The surface we are looking at belongs to the F4B subunit of formate dehydrogenase from Rhizobiaceae. It combines a helical face with a short loop flanked by strands, and it is rich in arginine, with some acidic and hydrophobic side chains mixed in. Our binder is an antibody Fv, made of VH and VL.

Here is the target: MSTAADIEAYFDLVAAHQRRDPALTPLQAGILSGADLGIATDTRTFARALGIAHALVLRELAALVERDVGIRIIRRDERTMRVFYAFNSDG

And here is the starting design: VH: QVQLQQSGPRLVRPSQTLSLTCAISGDSISSKEDTWSWIRQSPSRGLEWLGRTFYDDQWDNDYAVSVKSRITVNPDTSRNQFTLQLNSVTPEDTALYYCARQNSEDEPNAFDYWGQGTLVTVSS VL: QSALTQPASVSGSPGQSITISCTGTSSDIGKYDFLTWYQQHPDKAPKVLLYYVSKRASGVSSRFSGSKSGNTASLTISGLQAEDQADYHCSSYSSDLEYVFGGGTKLTVL

Modelled complex:
Amino acid sequence: MSTAADIEAYFDLVAAHQRRDPALTPLQAGILSGADLGIATDTRTFARALGIAHALVLRELAALVERDVGIRIIRRDERTMRVFYAFNSDG
Amino acid sequence: QVQLQQSGPRLVRPSQTLSLTCAISGDSISSKEDTWSWIRQSPSRGLEWLGRTFYDDQWDNDYAVSVKSRITVNPDTSRNQFTLQLNSVTPEDTALYYCARQNSEDEPNAFDYWGQGTLVTVSS
Amino acid sequence: QSALTQPASVSGSPGQSITISCTGTSSDIGKYDFLTWYQQHPDKAPKVLLYYVSKRASGVSSRFSGSKSGNTASLTISGLQAEDQADYHCSSYSSDLEYVFGGGTKLTVL
């Protein structure tokens, strides 16, 4: 997130995701929003963009994947525990 | 043959910054297969991982929660080395400090090469 | 930060088998198979014995074996030899993205 407009678009989309699915935590909605906006599709890039702990992103992503909301794990890097994911907007 | 050679101060006063350097030969610090860690050993706490630096499309770090507010681990690609900086030291930071490599291919998450260690004493 | 629990010391006679335990939590040993055993002789840095719970590092004798059940890992040394006298450490990756170590076990060969 590099501009005020980008930050606002992100938070607007987070709010939209949470309205559609109130069970999403703000960070789970954030993961979906970051993927939608092309900000991040891996856990370390997302964590850096938000200035938050990578471990927290991993925990929230794991919980999000269990909920079958269209997010899919592409691969894991065992060295860094960086997780690459895709968000399937078709379903 | 990969070798890790350590240098740095051995006696540091409380509240000062500990600075250690680990020089790498036989491998590149920028290798996408490796991460570079600092680990310390004391009689009271045994081995304790402090943090790491690694290259994965950009430089990144992980730090142990216990030292996260005081630690910095930096690569120096021009000298093929990495450094530990630990701020605001106390006598509880007295330990034998090692640098170590992890390789992701043969022995994932294992520290396969270690420096010889640098004894650090924090005392007034 | 979690620490892994090891016995402080274990002893055995040449030719015997001994087992060293390493107990963690569902956030480390119970979650990941990134469990490593190190051997450390006096005044030397640790050396990898086993990784991925049970895989032997290059050049490590088949007398060393490892296993894991739930939150507890085990290192077994069969055919104990005098040179096996050393400190043994376990380590694991944790869900906090840290490496955690056991307190170490001193093995004495009698």

Every structure and binding outcome here is a computational estimate, and none has been measured. Numbering runs sequentially along each chain, without an antibody numbering scheme. Each variant is built on the running best and compared with it, beginning with a design that cannot be placed on the target with confidence.

We begin with VL F34Y, which is predicted to make the antibody bind better. A pose now emerges, with Tyr34 in CDR-L1 resting against the target's Glu78. The mutation adds only a hydroxyl, and that contact doesn't really explain why the complex settles. This becomes the running best.

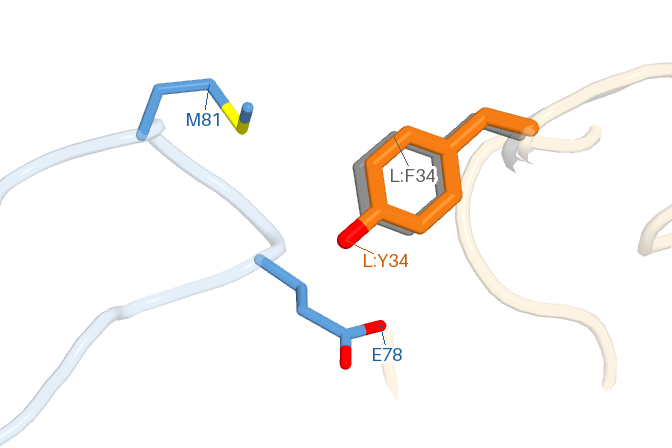
VL F34Y beside target Glu78 and Met81, with the old side chain gray, the new one orange and target residues blue. Throughout, dashed lines are the polar contacts of just the one model drawn; the discussion ignores those that don't recur across predictions.

VH P108R with VL Y34D, Y93N and L97E: a far worse binder in the prediction, with no reliable pose. Beforehand, VL Tyr34 and Tyr93 lie against target Glu78 and Met81, VL Leu97 meets the helical face, and VH Pro108 grazes Glu78. Removing the aromatic rings may cost packing, but we cannot single out any mutation.

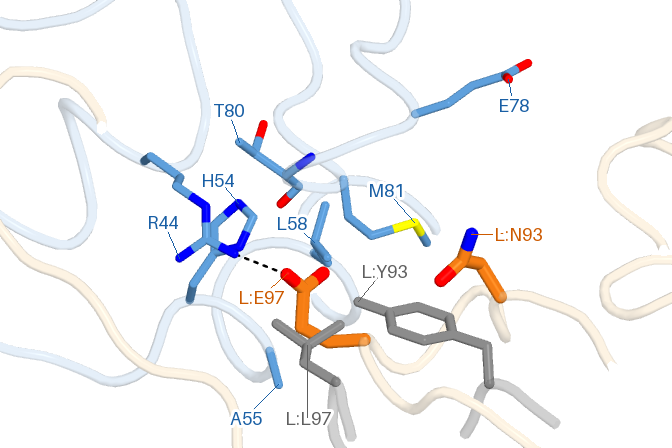
VL L97E and Y93N, with target Arg44, His54, Glu78 and Met81.

In the variant with VH E33K and VL L97E, the modelled hold on the target is stronger. In CDR-L3, Leu97 sits against target His54, Ala55 and Leu58. Glutamate keeps that packing and adds a salt bridge to Arg44 and hydrogen bonds to His54 and the Ala55 backbone. VH position 33 only brushes target Arg79 either way. Elsewhere, VH Lys32, Asp34 and Asp56 lose their bonds to Arg79, while Asp56 gains a backbone hydrogen bond to target Arg48. The glutamate looks the likelier contributor, though it isn't tested alone. We carry both forward.

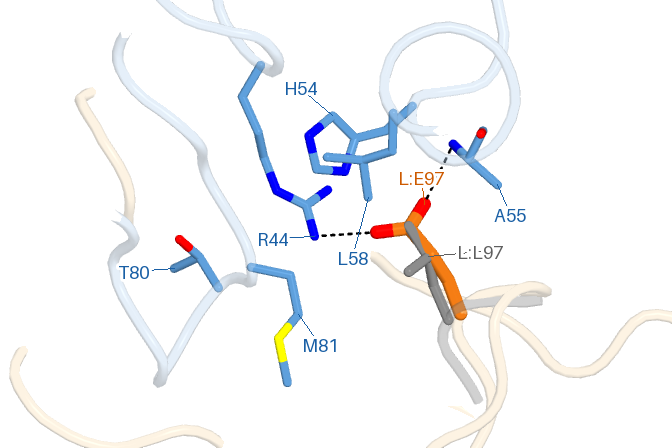
VL L97E among target Arg44, His54, Ala55 and Leu58.

Next, VH F54W, D56E and D60Y with VL E97W are predicted to make it bind far worse, and its placement becomes uncertain. In the running best, VH Phe54 lies against target Arg44 and Thr80, while VH Asp56, VH Asp60 and VL Glu97 pair with target Arg82, Arg48 and Arg44 respectively. Added bulk and lost charge are both plausible causes.

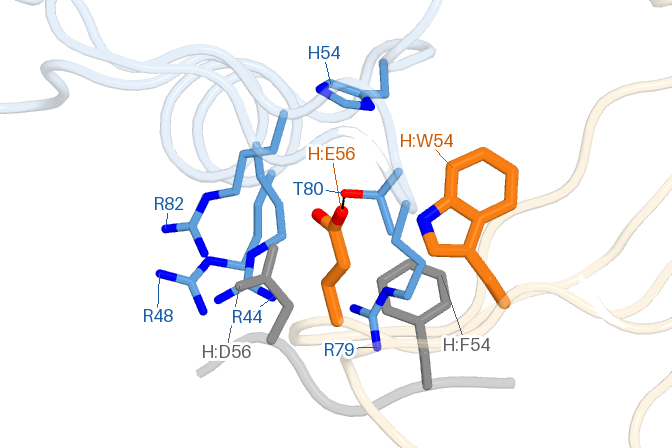
VH D56E and F54W, with target Arg44, Arg48, Thr80 and Arg82.

VH Q58F: essentially no change in predicted binding. In CDR-H2, Gln58 leans on target Arg48, and the ring extends that contact to Arg44 and Thr45. VH Lys32, Asp34 and Asp56 regain their bonds to target Arg79, while Asp56 loses its bond to Arg48. Broader contact brings no clear benefit, so the running best stands.

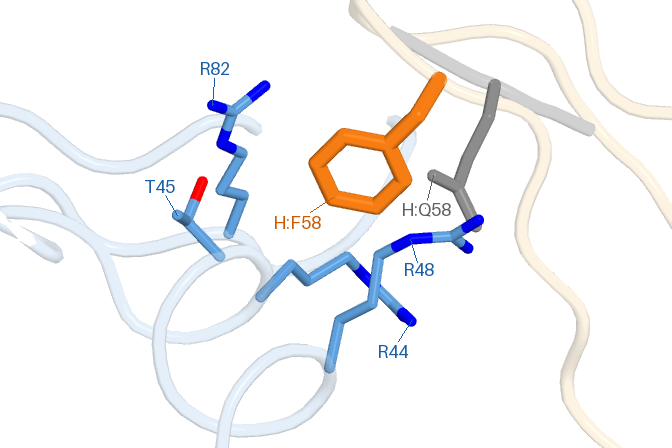
VH Q58F near target Arg44, Thr45 and Arg48.

With VH F54I and VL S95T, the computed hold is weaker. Isoleucine, in CDR-H2, still reaches target Thr80 but loses the ring's contact with Arg44. VL position 95 only skims target Ala55 either way, and the bonds to Arg79 and Arg48 shift as in the previous variant. A flat ring can lie well along an arginine, so its loss is the likelier explanation.

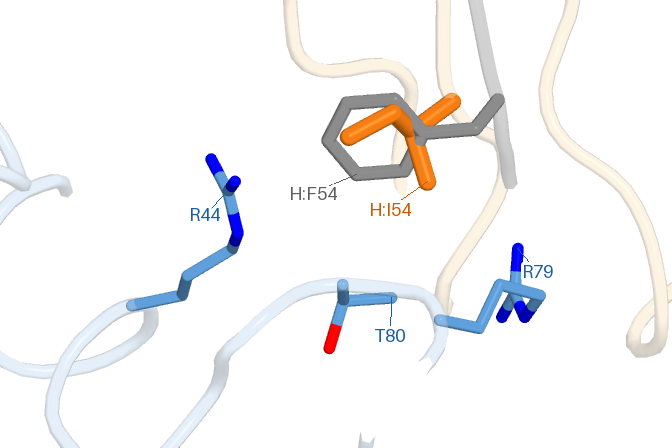
VH F54I with target Arg44, Arg79 and Thr80.

VH F54V and P108L with VL Y34H and Y52S make it bind far worse in the prediction, leaving no trustworthy pose. All the original residues engage the target: VH Phe54 at Arg44 and Thr80, VH Pro108 at Glu78, VL Tyr34 at Glu78 and Met81, and VL Tyr52 through a hydrogen bond to Glu78. Their shares of the loss cannot be separated.

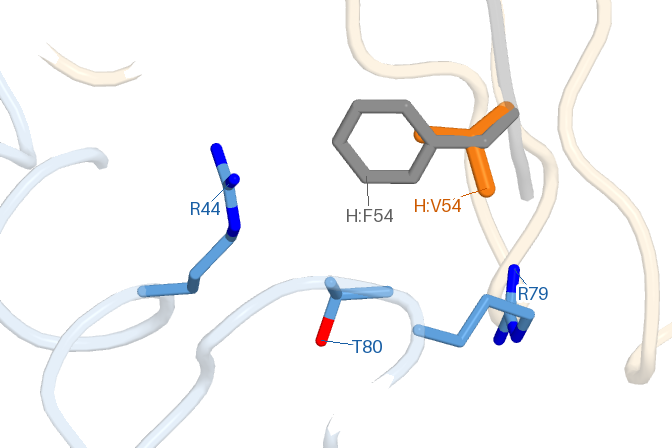
VH F54V laid onto the earlier design's pose, with target Arg44, Arg79 and Thr80.

VH K32E and D56A with VL Y52I and E97W: a far worse predicted binder, again without a dependable placement. VH Lys32 hardly meets the target, but the other mutations remove the groups through which VH Asp56, VL Tyr52 and VL Glu97 bond to target Arg82, Glu78 and Arg44. Losing those polar links together may be too much.

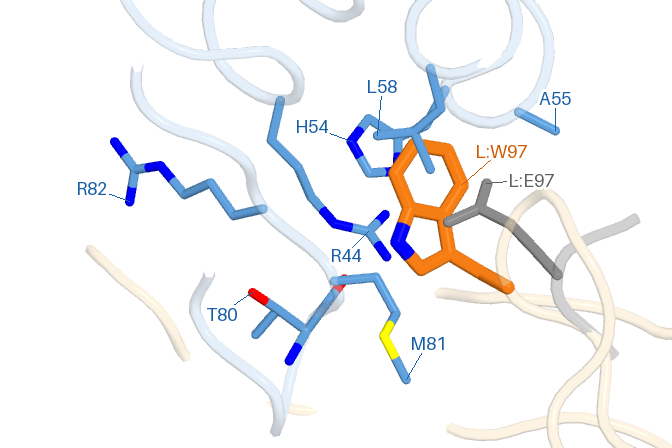
VL E97W laid onto the earlier design's pose, with target Arg44, His54, Ala55 and Leu58.

In the variant with VH K32E, D34S and Q58F plus VL Y93L, the predicted hold is stronger. In CDR-H1, positions 32 and 34 go from grazing target Arg79 to making backbone hydrogen bonds with it. VH Phe58 and VL Leu93 keep their predecessors' contacts with target Arg48 and Met81. VH Asp56 trades its bond to Arg48 for a salt bridge with Arg79, VH Asp60 gains one with Arg44, and VL Tyr32 settles against Met81. The gain seems spread across the interface, and we keep all four mutations.

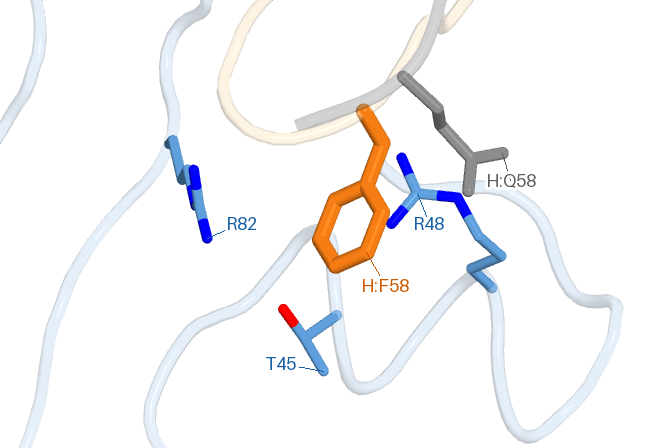
VH Q58F with target Thr45, Arg48 and Arg82.

VH D56S and VL Y34F are expected to make it bind better. VH Asp56 forms salt bridges with target Arg79 and Arg82 and contacts Thr80, but it also sits near the target's Asp77. Serine hydrogen bonds to Arg82 without that like-charge encounter, which may outweigh the lost bridges. VH Asp57 and Phe58 also gain packing against target Arg82 and Thr45. VL Phe34, our starting residue, covers Glu78 and Met81 as tyrosine does, so the hydroxyl appears dispensable in this setting. Both mutations join the running best.

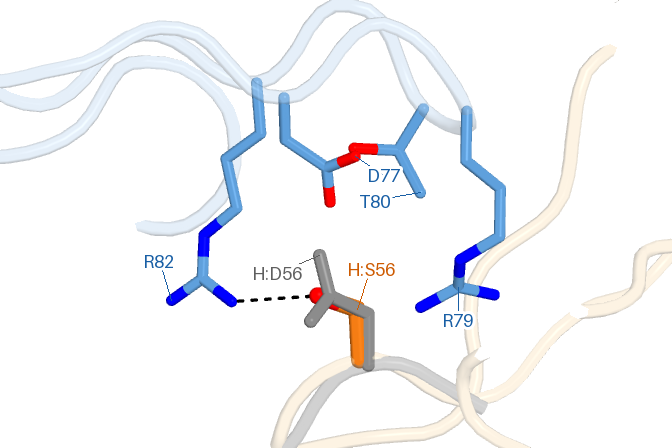
VH D56S among target Asp77, Arg79, Thr80 and Arg82.

VL Y52W: a worse binder, by prediction. In CDR-L2, Tyr52 hydrogen bonds to target Glu78, whereas tryptophan scarcely reaches it. Tryptophan has a donor of its own, but presumably cannot put it where the tyrosine hydroxyl sits. We keep tyrosine.

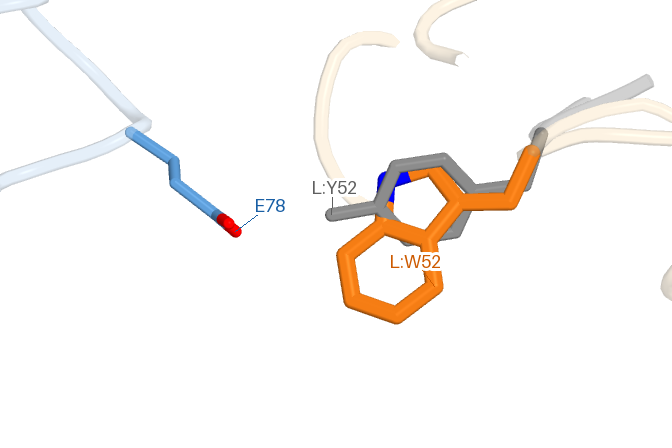
VL Y52W beside target Glu78.

In the VH Y55F and N109L variant, the modelled hold is about the same. Position 55 bonds to target Arg79 through its backbone, which phenylalanine preserves. In CDR-H3, Leu109 turns a glancing contact with target Glu78 into packing, and VL Tyr52 also packs there. Extra nonpolar contact with a charged residue may be worth little, and neither mutation is kept.

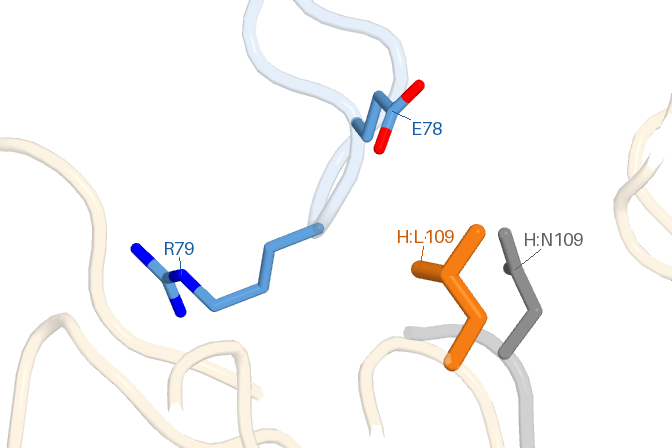
VH N109L near target Glu78 and Arg79.

VH D60Q is predicted to make it bind far worse. Asp60, in CDR-H2, forms a salt bridge with target Arg44. Glutamine still touches and hydrogen bonds to that arginine, but carries no charge. VH Asp57 also loses its packing against target Arg82, and VH Trp59 its backbone hydrogen bond to Arg48. Since this mutation comes alone, it suggests that the charge pair matters and helps seat the surrounding loop.

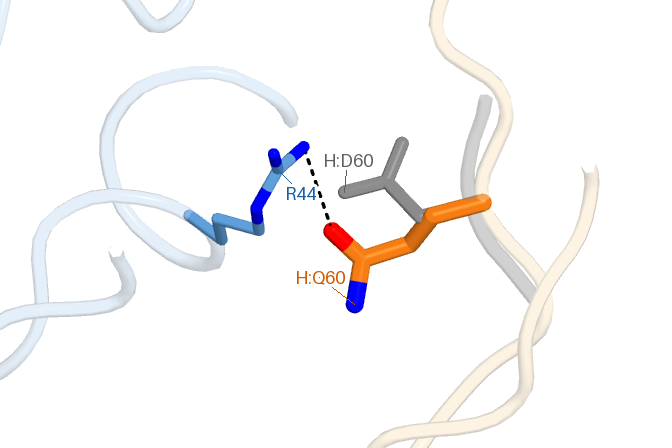
VH D60Q beside target Arg44.

VH S104Q with VL E97M: a worse binder, as computed. VH position 104 rests against target Arg79 either way. VL Met97 lies against target Ala55, Leu58 and Met81, but gives up glutamate's bridge to Arg44 and its hydrogen bonds to His54 and Ala55. VL Tyr32 also comes off Met81. Hydrophobic contact probably cannot replace those polar bonds.

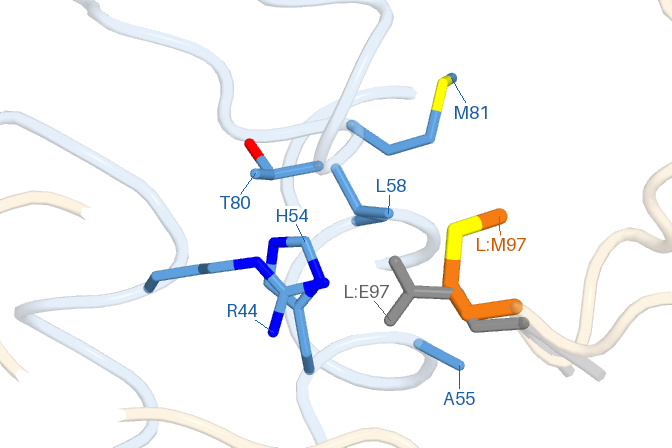
VL E97M among target Arg44, His54, Ala55, Leu58 and Met81.

In the VH E32Y and S56N variant, the predicted hold is weaker. Tyr32 keeps the backbone hydrogen bond to target Arg79. Asn56 retains serine's bonds to Arg82, packs against it and adds hydrogen bonds to Arg79 and Thr80, while VH Asp57 loses its packing against Arg82. The contacts don't readily explain the decline, though removing a negative charge near Arg79 might contribute.

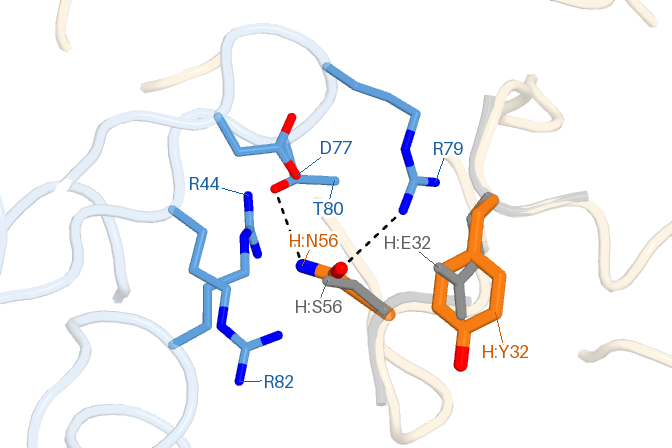
VH S56N and E32Y, with target Asp77, Arg79, Thr80 and Arg82.

VH F54Y and VL Y32H are expected to make it bind far worse, and no convincing pose remains. In the running best, VH Phe54 sits against target Arg44 and Thr80, and VL Tyr32 against Met81. There may be no room for an added hydroxyl, or the smaller histidine may cover methionine poorly. We cannot tell which.

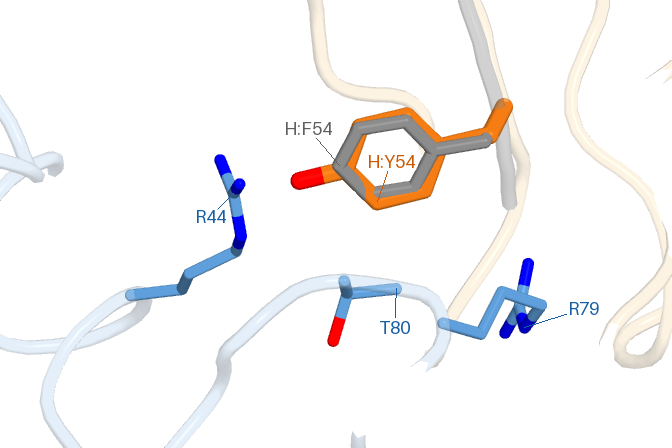
VH F54Y laid onto the earlier design's pose, with target Arg44, Arg79 and Thr80.

VL D96Y: no appreciable change in predicted binding. Asp96, in CDR-L3, forms a salt bridge with target Arg59, while tyrosine merely brushes Ala55. That bridge apparently contributes little, so we shouldn't treat all charge pairs as equal. The running best stays.

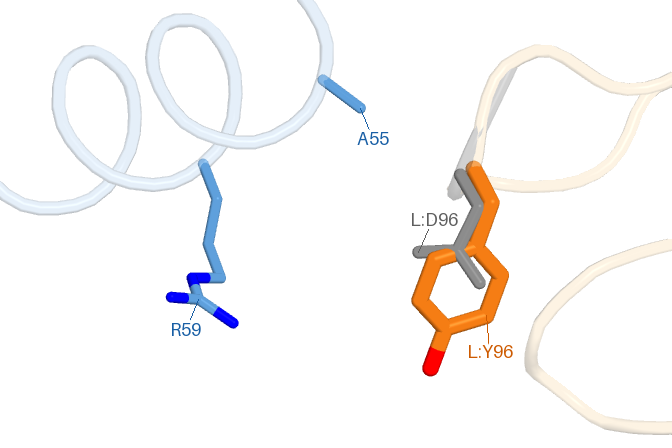
VL D96Y near target Ala55 and Arg59.

With VH S34T and D60E plus VL S94T and E97S, the computed hold is far weaker. VH Thr34 keeps the backbone bond to target Arg79, and VL position 94 makes no lasting contact either way. The longer VH Glu60 still touches target Arg44 but pairs with Arg48 instead. VL Ser97 loses glutamate's bonds and packing, just grazing His54. Both positions thus surrender their bridges to Arg44, a plausible cause of the drop.

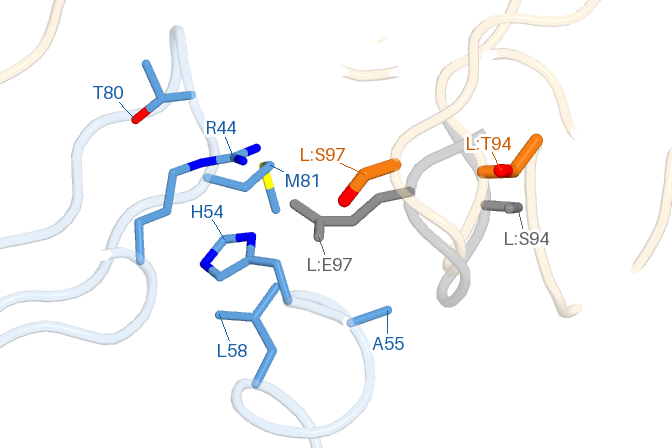
VL E97S and S94T, with target Arg44, His54, Ala55 and Leu58.

The best design overall is therefore the one reached with VH D56S and VL Y34F. It has a confidently modelled interface and is predicted to bind far better than the start. It carries VH K32E, E33K, D34S, D56S and Q58F, and VL Y93L and L97E, with VL position 34 back at phenylalanine.

Here is its sequence: VH: QVQLQQSGPRLVRPSQTLSLTCAISGDSISSEKSTWSWIRQSPSRGLEWLGRTFYSDFWDNDYAVSVKSRITVNPDTSRNQFTLQLNSVTPEDTALYYCARQNSEDEPNAFDYWGQGTLVTVSS VL: QSALTQPASVSGSPGQSITISCTGTSSDIGKYDFLTWYQQHPDKAPKVLLYYVSKRASGVSSRFSGSKSGNTASLTISGLQAEDQADYHCSSLSSDEEYVFGGGTKLTVL

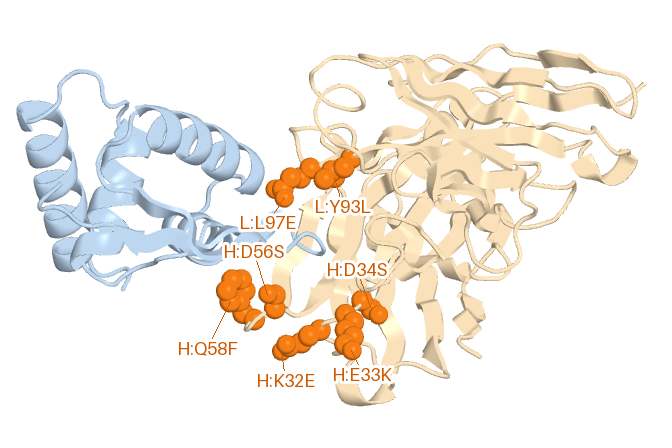
The whole final complex, with the target pale blue, the binder pale orange and side chains that differ from the start as orange spheres.

So what does this target want? Above all, the predictions favor well-placed negative charge around its Arg44: aspartate at VH 60 and glutamate at VL 97, alongside the framework's VH Asp62. That glutamate also engages target His54, Ala55 and Leu58. They favor phenylalanine at VH 54, against Arg44 and Thr80, although its replacements all come with other mutations.

Along the target's loop and strands, they favor tyrosine at VL 52 to hydrogen bond with Glu78. The best design also meets Met81 with aromatic or hydrophobic side chains at VL 32, 34 and 93, holds Arg79 with backbone hydrogen bonds from VH, and offers Arg82 a small, neutral serine at VH 56.

The predictions argue against neutralizing the partners of Arg44, against putting tryptophan at VL 52 and, more tentatively, against an acid beside the target's Asp77. Extra contact does not reliably improve predicted binding here, and what seems to count is a side chain whose charge and reach suit the residue it faces.